A glutamate on a helix of Brochothrix phosphopantetheine adenylyltransferase marks this binding site: the starting nanobody meets it with a salt bridge, a hydrogen bond and an aromatic ring. The binder's CDR2 loop covers that helix, while CDR3 reaches another helix and the loop after it. All structures and outcomes here are computed rather than measured, with each effect judged by comparing predicted interfaces.

Target sequence: MSTAVYAGSFDPLTNGHLEIVERASRLFDCVYVVIMVNQAKQTLFSLDERLNHLTQAFANDTSVIVTHSEGLAVDFARTVKADSFVRGIRNTTDYNYEWPIATMNAELAPEIETVFLMARPQHEVISSSIVKEIARYGRSVQQFVPDFVAIDVAQKFGQG

Starting nanobody: EVQLVESGGGLVQPGGSLRLSCAASGFTVSGYIMSWVRQAPGKGLEWIGRISLLGFTKYNPSLQSLVTISRDNSKNTLYLQMNSLRAEDTATYYCARHVYRGGEIKSYWGQGTTVTVSS

Backbone model:
């Protein structure tokens, strides 16, 4: 049974994240969607809120396992005996950031491949940072995130 | 209030095709994971498949060549297309909405629509 790890902060969860998980799920029998906790980083949503968003998005789908980890993504991947990391690439900037990470992970865990999935055109511009920026200016993020996430984003910025 | 109303069932000959509808009210179908399930007389529930928020489908492997799930967001309606029907496909067919709330996944069901495949 093939296993992939898709790690990120998911703050907030976006439609781009959802698409990558669905595409990974067609390539792998099991996909771990892992919130990587970074205590030095301020987040819009708490760990519990992000876990709830992901769990709702994949409700009743037993091939997707939502969890969190505080350590290195490579250590988590070894613990679950993953075959691959999955990463979404929207542009050359993403590739330049991801390439050295993938190289280091290959040094640490040569048995785990990194698979890049190129974002489809409608999701190339979607990032959690851009979603937060749009919301800070009072604009709806409904087209970029699941509806239940859009509601929660609006409440965080007092737009109710 | 949240409602799911299945329709399109009836009597059909073996080898025939049928499209079932699930009209939703009180919520938007694209905001939730939606499934089709069936129950043959005297049997347990059998999962047919689901459609995700972005429209990705997954199917029971034993049925995937015979069924197609789709939705029409403008009509807030979920569909199940069934082909090459057999007597064993006689069942009550339900659509379901899946929600994560209170630490668990809760499912909300319609009343079902009955399909009879007669020899």
């Amino acid at each position: 049974m093939s296993t992939a790890v898709y790690a990120g902060s998911f703050d907030p969860l976006t439609n781009g994240h959802l698409e990558i998980v669905e595409r990974a799920s067609r390539l792998f029998d099991c996909v771990y969607v892992v919130i990587m906790v970074n205590q030095a980083k301020q987040t819009l949503f708490s760990l519990d809120e992000r876990l709830n968003h992901l769990t709702q998005a994949f409700a009743n789908d037993t091939s997707v396992i939502v969890t969190h980890s505080e350590g290195l993504a490579v250590d988590f991947a070894r613990t679950v005996k993953a075959d691959s990391f999955v990463r979404g690439i929207r542009n050359t900037t993403d590739y330049n950031y991801e390439w050295p990470i993938a190289t280091m992970n290959a040094e640490l865990a040569p048995e785990i491949e990194t698979v890049f999935l190129m974002a489809r055109p409608q999701h190339e511009v979607i990032s959690s940072s851009i979603v937060k920026e749009i919301a800070r200016y009072g604009r709806s993020v409904q087209q970029f995130v699941p509806d239940f996430v859009a509601i929660d984003v609006a409440q965080k910025f007092g737009q109710g | 209030e949240v409602q799911l109303v299945e329709s399109g069932g009836g009597l059909v000959q073996p080898g025939g095709s049928l499209r079932l509808s699930c009209a939703a009210s009180g919520f938007t179908v694209s905001g939730y994971i939606m499934s089709w399930v069936r129950q043959a007389p005297g049997k347990g529930l059998e999962w047919i498949g689901r459609i995700s928020l972005l429209g990705f489908t997954k199917y029971n492997p034993s049925l995937q060549s015979l069924v197609t799930i789709s939705r029409d967001n403008s009509k807030n309606t979920l569909y199940l297309q069934m082909n090459s029907l057999r007597a064993e496909d006689t069942a009550t067919y339900y659509c379901a909405r899946h929600v994560y709330r209170g630490g668990e996944i809760k499912s909300y069901w319609g009343q079902g629509t009955t399909v009879t495949v007669s020899s």

Numbering is sequential along each chain and follows no antibody scheme. Every substitution is in the binder.

## Candidate 1: Phe56→Asn/Thr57→Val

In CDR2, Phe56 rests against target Glu19 and Glu22, while binder Thr57 grazes target Arg26. The verdict on this variant: it is predicted to bind far worse than the start, which is retained. No reliable pose emerges. Losing the ring's broad surface may be responsible, but the substitutions are not tested separately.

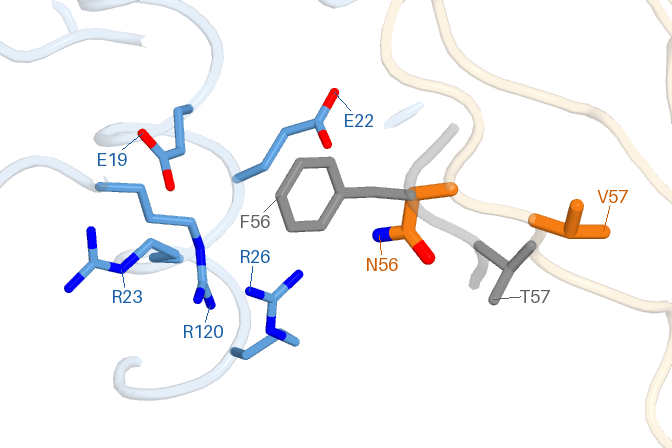
Phe56→Asn/Thr57→Val, with old side chains gray, new ones orange, and target Glu19, Glu22, Arg23 and Arg26 blue. Each close-up shows one of several predicted models, with close polar atoms joined by dashes; the text goes by what most predictions agree on, which may be fewer bonds.

## Candidate 2: Tyr32→Trp/Leu54→Phe

Tyr32 in CDR1 brushes target Gln56, and Leu54 in CDR2 nestles against target Asn15, Leu18 and Glu19. With both substitutions in place, the binder is predicted to fall far short of the start. Its placement is uncertain. Both side chains grow, and either could crowd the interface.

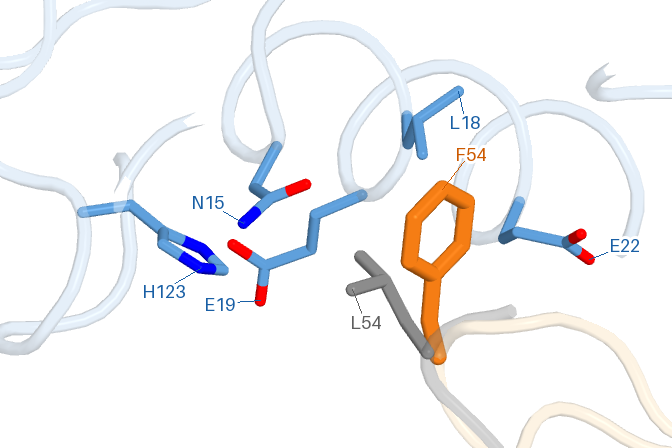
Leu54→Phe laid onto the earlier pose, near target Asn15, Leu18 and Glu19.

## Candidate 3: His98→Gly

His98 in CDR3 makes a backbone hydrogen bond with target Gln56, and both touches and hydrogen-bonds to target Asn60. The change seems to hurt predicted binding badly, leaving no trustworthy complex. Glycine removes the polar ring and adds flexibility, which probably deprives CDR3 of an anchor.

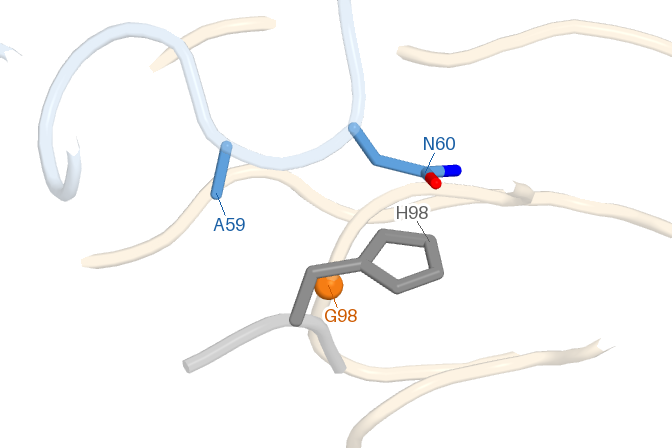
His98→Gly laid onto the earlier pose, beside target Ala59 and Asn60.

## Candidate 4: Gly55→Ala

Gly55 lies between Leu54 and Phe56 in CDR2 and has no stable target contact. Here the prediction is better binding than the start, so Gly55→Ala is carried forward.

Ala55 makes no steady contact either. Elsewhere, binder His98 gains contact with target Ala59, and binder Leu53 loses contact with target Phe148. These shifts do not clearly explain the gain, though alanine may steady the loop by restricting its backbone.

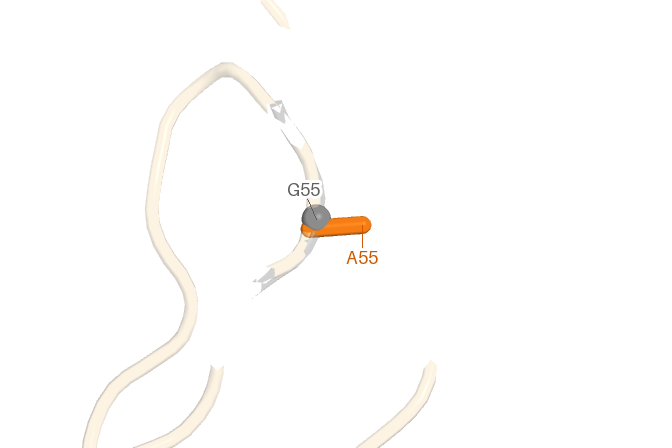
Gly55→Ala, with no target residue close enough to be drawn.

## Candidate 5: Lys58→Asp

Lys58 in CDR2 hydrogen-bonds to target Ser25 and Ser63 and lies against target Asp61, forming a salt bridge. With aspartate in place, the binder is predicted to trail the best design so far by a wide margin. No dependable pose results, plausibly because the shorter acid cannot reach the serines and repels the target's aspartate.

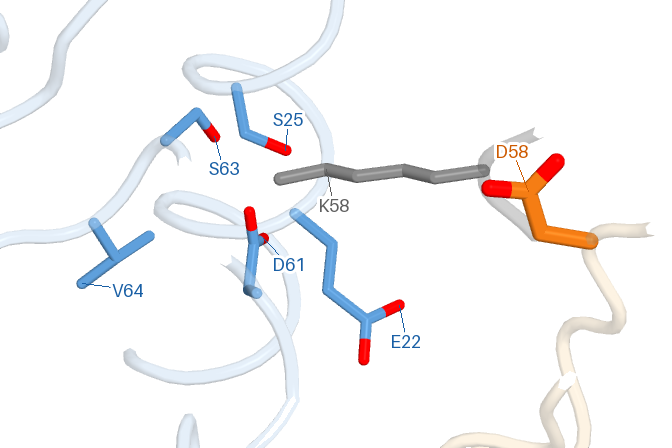
Lys58→Asp, with target Ser25, Asp61 and Ser63.

## Candidate 6: Lys58→Asn/Ile105→Tyr

Binder Lys58 links target Ser25, Asp61 and Ser63, while Ile105 in CDR3 leans on target Ala59 and Asn60. The paired change seems to weaken modelled binding severely, and the docking is unresolved. Asparagine lacks lysine's charge and reach, but the bulkier tyrosine could also contribute.

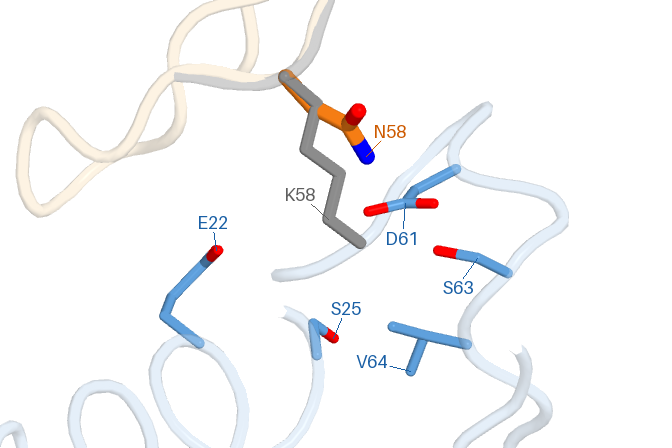
Lys58→Asn laid onto the earlier pose, near target Ser25, Asp61 and Ser63.

## Candidate 7: Phe56→Glu

In the best design so far, Phe56 lies across target Glu19, Glu22 and Arg23. The outlook for this variant: it is expected to bind far worse. No credible pose is found. The likely cause is the exchange of a flat, nonpolar surface for a negative charge beside two target glutamates.

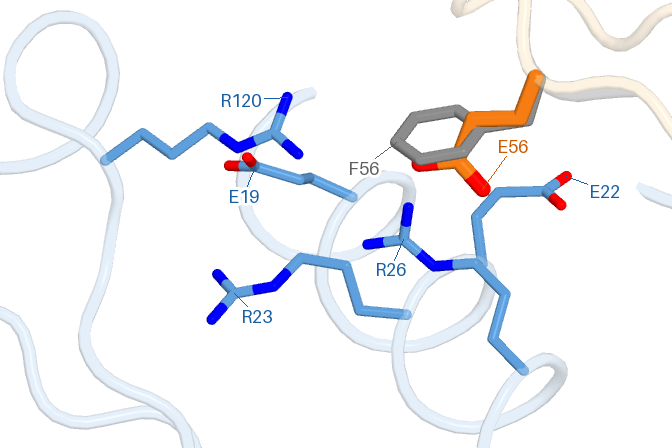
Phe56→Glu laid onto the earlier pose, beside target Glu19, Glu22 and Arg23.

## Candidate 8: Ser52→Phe/Leu54→Ile

Ser52 in CDR2 hydrogen-bonds to target Glu22, and binder Leu54 meets target Asn15, Leu18 and Glu19. With this pair in place, predicted binding drops far below the best design so far, and new contacts cannot be assigned. Phenylalanine trades a hydroxyl for bulk, while isoleucine branches nearer the backbone than leucine. Either could spoil the fit.

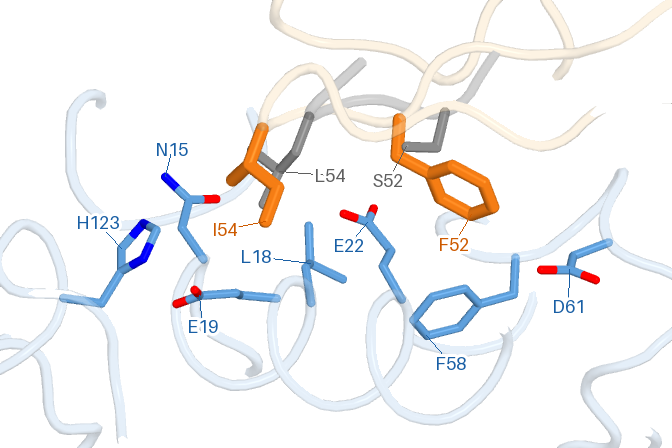
Ser52→Phe/Leu54→Ile, with target Asn15, Leu18, Glu19 and Glu22.

## Candidate 9: Arg50→Pro/Phe56→Asn

Arg50 in CDR2 forms salt bridges with target Glu22 and Asp61, and binder Phe56 covers target Glu19, Glu22 and Arg23. The change seems very costly to predicted binding, with no settled pose. Proline may distort the strand leading into the loop, and asparagine offers less packing surface, but their shares are unknown.

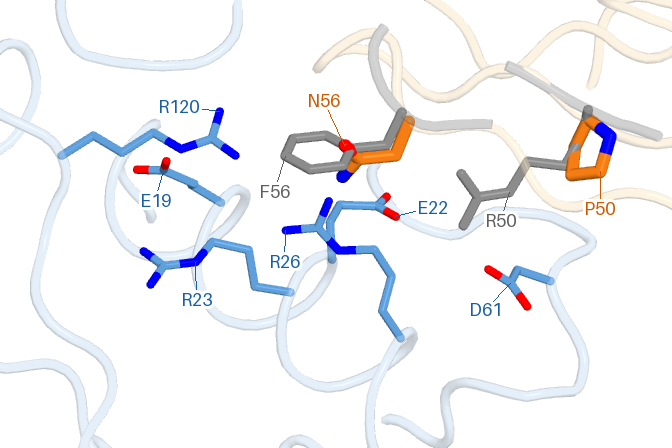
Arg50→Pro/Phe56→Asn laid onto the earlier pose, near target Glu19, Glu22, Arg23 and Asp61.

## Candidate 10: Phe56→His/Tyr100→Leu

Binder Phe56 sits over target Glu19, Glu22 and Arg23. Tyr100 in CDR3 lies along target Asn52, Thr55 and Gln56, with a backbone hydrogen bond to the last. The verdict: far weaker predicted binding, without a reliable complex. Histidine is more polar than phenylalanine and leucine smaller than tyrosine, so packing could suffer on either helix.

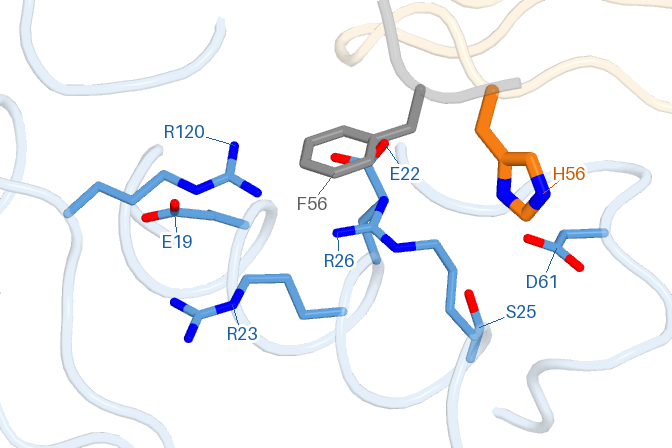
Phe56→His, with target Glu19, Glu22 and Arg23.

## Candidate 11: Gly31→Met

Gly31 in CDR1 only skims target Phe148. With methionine in place, the binder is expected to lag far behind the best design so far, and it cannot be placed with confidence. The slight original contact does not explain this. There may be no room for a side chain, or the loop may need glycine's backbone freedom.

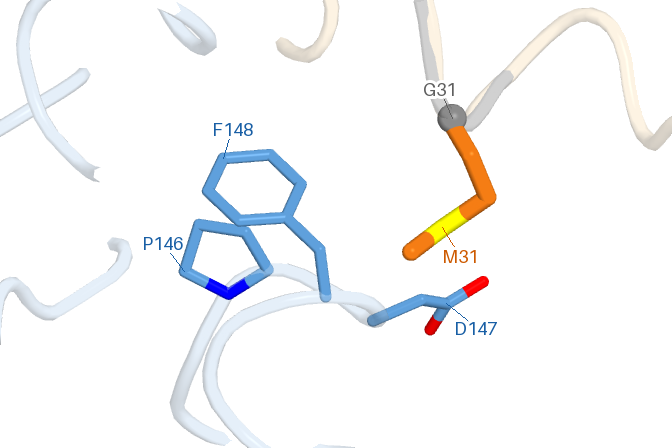
Gly31→Met laid onto the earlier pose, near target Pro146, Asp147 and Phe148.

## Candidate 12: Leu53→Tyr

Leu53 in CDR2 occupies a hydrophobic patch formed by target Leu18 and Pro146. The change seems to damage computed binding heavily, leaving the pose undetermined. Tyrosine's long, rigid ring and polar tip probably fit this patch poorly.

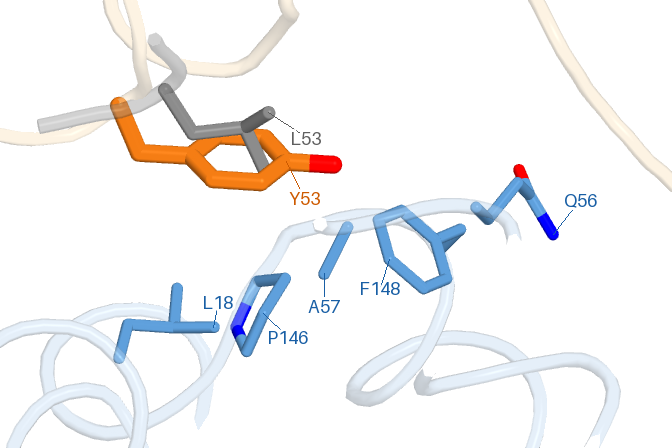
Leu53→Tyr, with target Leu18, Ala57, Pro146 and Phe148.

## Candidate 13: Arg50→Gln/Tyr100→Phe

Binder Arg50 pairs with target Glu22 and Asp61, and binder Tyr100 contacts target Asn52, Thr55 and Gln56. This variant's prediction is much worse binding, with no convincing pose. Glutamine may suit the acidic patch poorly, or the tyrosine hydroxyl may matter more than its contacts suggest. The pairing leaves the cause open.

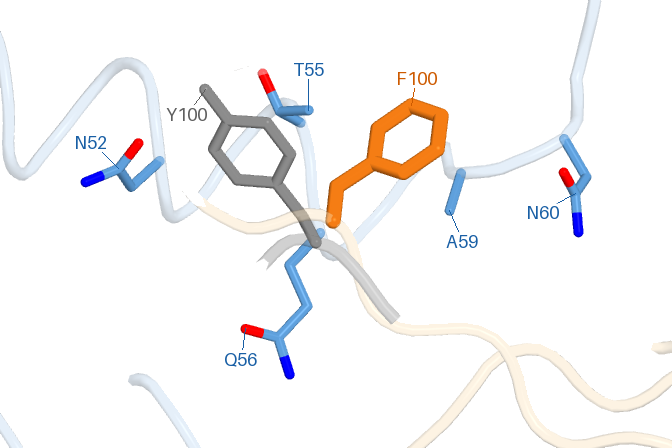
Tyr100→Phe, with target Asn52, Thr55 and Gln56.

## Candidate 14: Arg50→His

Binder Arg50, which bridges target Glu22 and Asp61, now changes alone. With histidine in place, the binder is predicted to outbind the best design so far, and Arg50→His joins Gly55→Ala.

His50 rests against target Asp61, and both salt bridges are gone, so they are dispensable in this setting. A compact ring may fit the space better than a long, flexible arginine, and may cost less to withdraw from water.

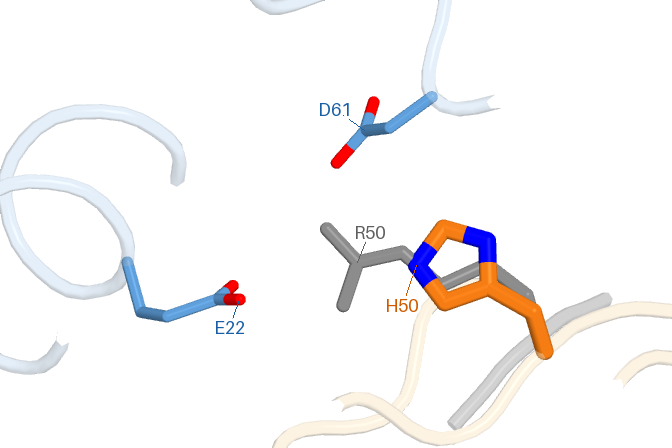
Arg50→His, with target Glu22 and Asp61.

## Candidate 15: Leu54→Ser/Phe56→Leu

Binder Leu54 touches target Asn15, Leu18 and Glu19, and binder Phe56 continues along the helix over target Glu19, Glu22 and Arg23. The change seems to reduce predicted binding sharply, and no bound arrangement is dependable. Both side chains shrink, probably thinning the cover on this helix, although neither can be singled out.

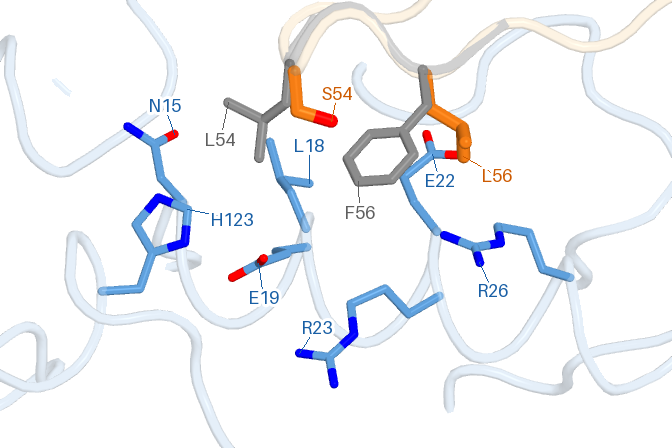
Leu54→Ser/Phe56→Leu laid onto the earlier pose, along target Asn15, Leu18, Glu19, Glu22 and Arg23.

## Candidate 16: His98→Gln

Binder His98 contacts target Ala59 and Asn60, hydrogen-bonds to the latter, and makes a backbone hydrogen bond with target Gln56. The outlook here: far poorer predicted binding, with no secure pose. Glutamine can also donate and accept hydrogen bonds, so histidine's ring shape and bonding geometry probably matter beyond polarity alone.

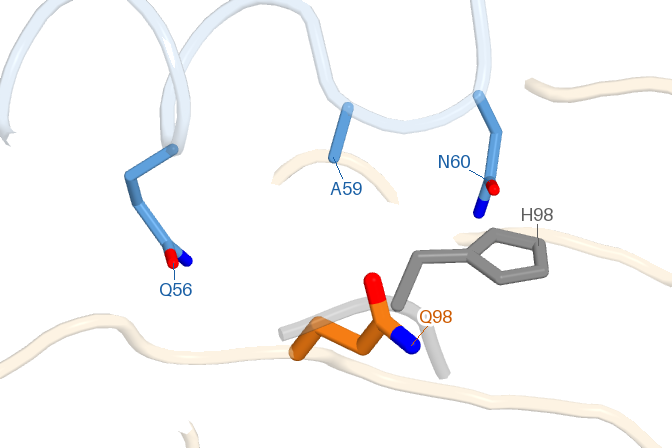
His98→Gln, with target Gln56, Ala59 and Asn60.

## Candidate 17: Ile33→Pro/Arg101→Glu

Ile33 in CDR1 presses against target Ala57 and Phe58, while Arg101 in CDR3 has no persistent target contact. With both substitutions in place, the binder is predicted to surpass the best design so far, and both are kept.

Binder Pro33 now meets target Ala59, while binder Glu101 still lacks a steady partner. Proline may hold CDR1 in a useful shape, or the charge reversal may act indirectly. The contacts do not settle which helps.

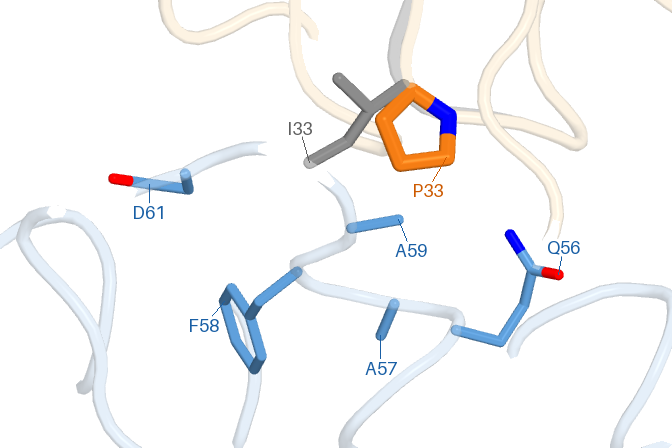
Ile33→Pro, with target Ala57, Phe58 and Ala59.

## Candidate 18: Pro33→Thr/His98→Asn

Binder Pro33 touches target Ala59, and binder His98 engages target Gln56, Ala59 and Asn60. The change seems to hurt predicted binding greatly and is not kept.

Binder Thr33 hydrogen-bonds to the backbone of target Ala57. Binder Asn98 still touches target Asn60 but makes none of histidine's hydrogen bonds. Binder Leu53 also loses the contacts with target Ala57 and Phe148 that it has in the best design so far. A weakened CDR3 anchor would agree with the other His98 variants, though threonine may share the cost.

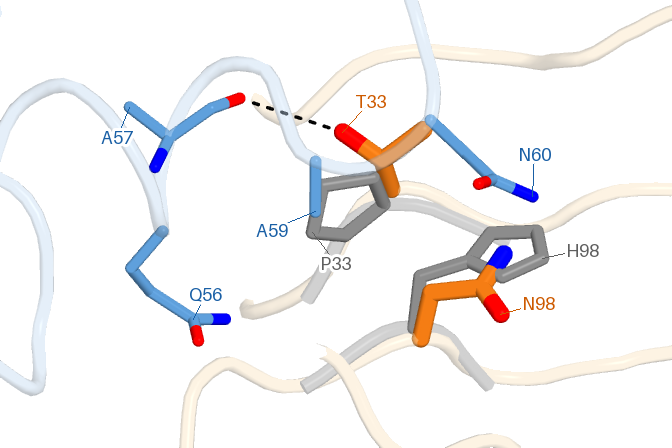
Pro33→Thr/His98→Asn, with target Gln56, Ala57, Ala59 and Asn60.

## The resulting design and what the target favors

The best design overall is candidate 17, carrying Ile33→Pro/Arg50→His/Gly55→Ala/Arg101→Glu. It is predicted to bind far better than the start, and its interface is modelled with confidence.

Final sequence: EVQLVESGGGLVQPGGSLRLSCAASGFTVSGYPMSWVRQAPGKGLEWIGHISLLAFTKYNPSLQSLVTISRDNSKNTLYLQMNSLRAEDTATYYCARHVYEGGEIKSYWGQGTTVTVSS

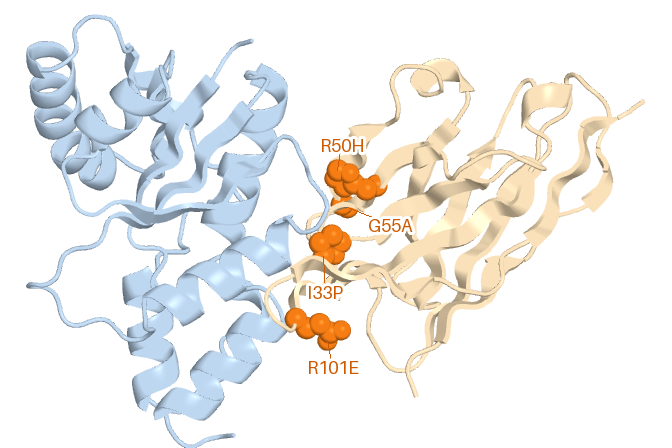
The whole final complex, with the target pale blue, the binder pale orange and side chains that differ from the start as orange spheres.

The predictions favor a CDR2 that combines close nonpolar packing with well-placed polar groups. Binder Leu53 fits against target Leu18, Ala57, Pro146 and Phe148, while binder Leu54 and the aromatic Phe56 cover the target helix from Asn15 to Arg23. Binder Ser52 offers a small hydroxyl to target Glu22, and the long, positive binder Lys58 reaches target Ser25, Asp61 and Ser63. In CDR3, they favor histidine at position 98, facing target Asn60, with binder Tyr100 along the adjacent helix. Single substitutions support the choices at binder positions 53, 56, 58 and 98, whereas the evidence at 52, 54 and 100 comes only from pairs.

Predicted gains lie around this core: alanine at binder position 55, histidine at 50 despite the lost salt bridges, and Pro33 together with Glu101. The predictions argue against acids at binder positions 56 and 58, which face target carboxylates, against added bulk at 31 and 53, and against replacing His98, even with another hydrogen-bonding side chain.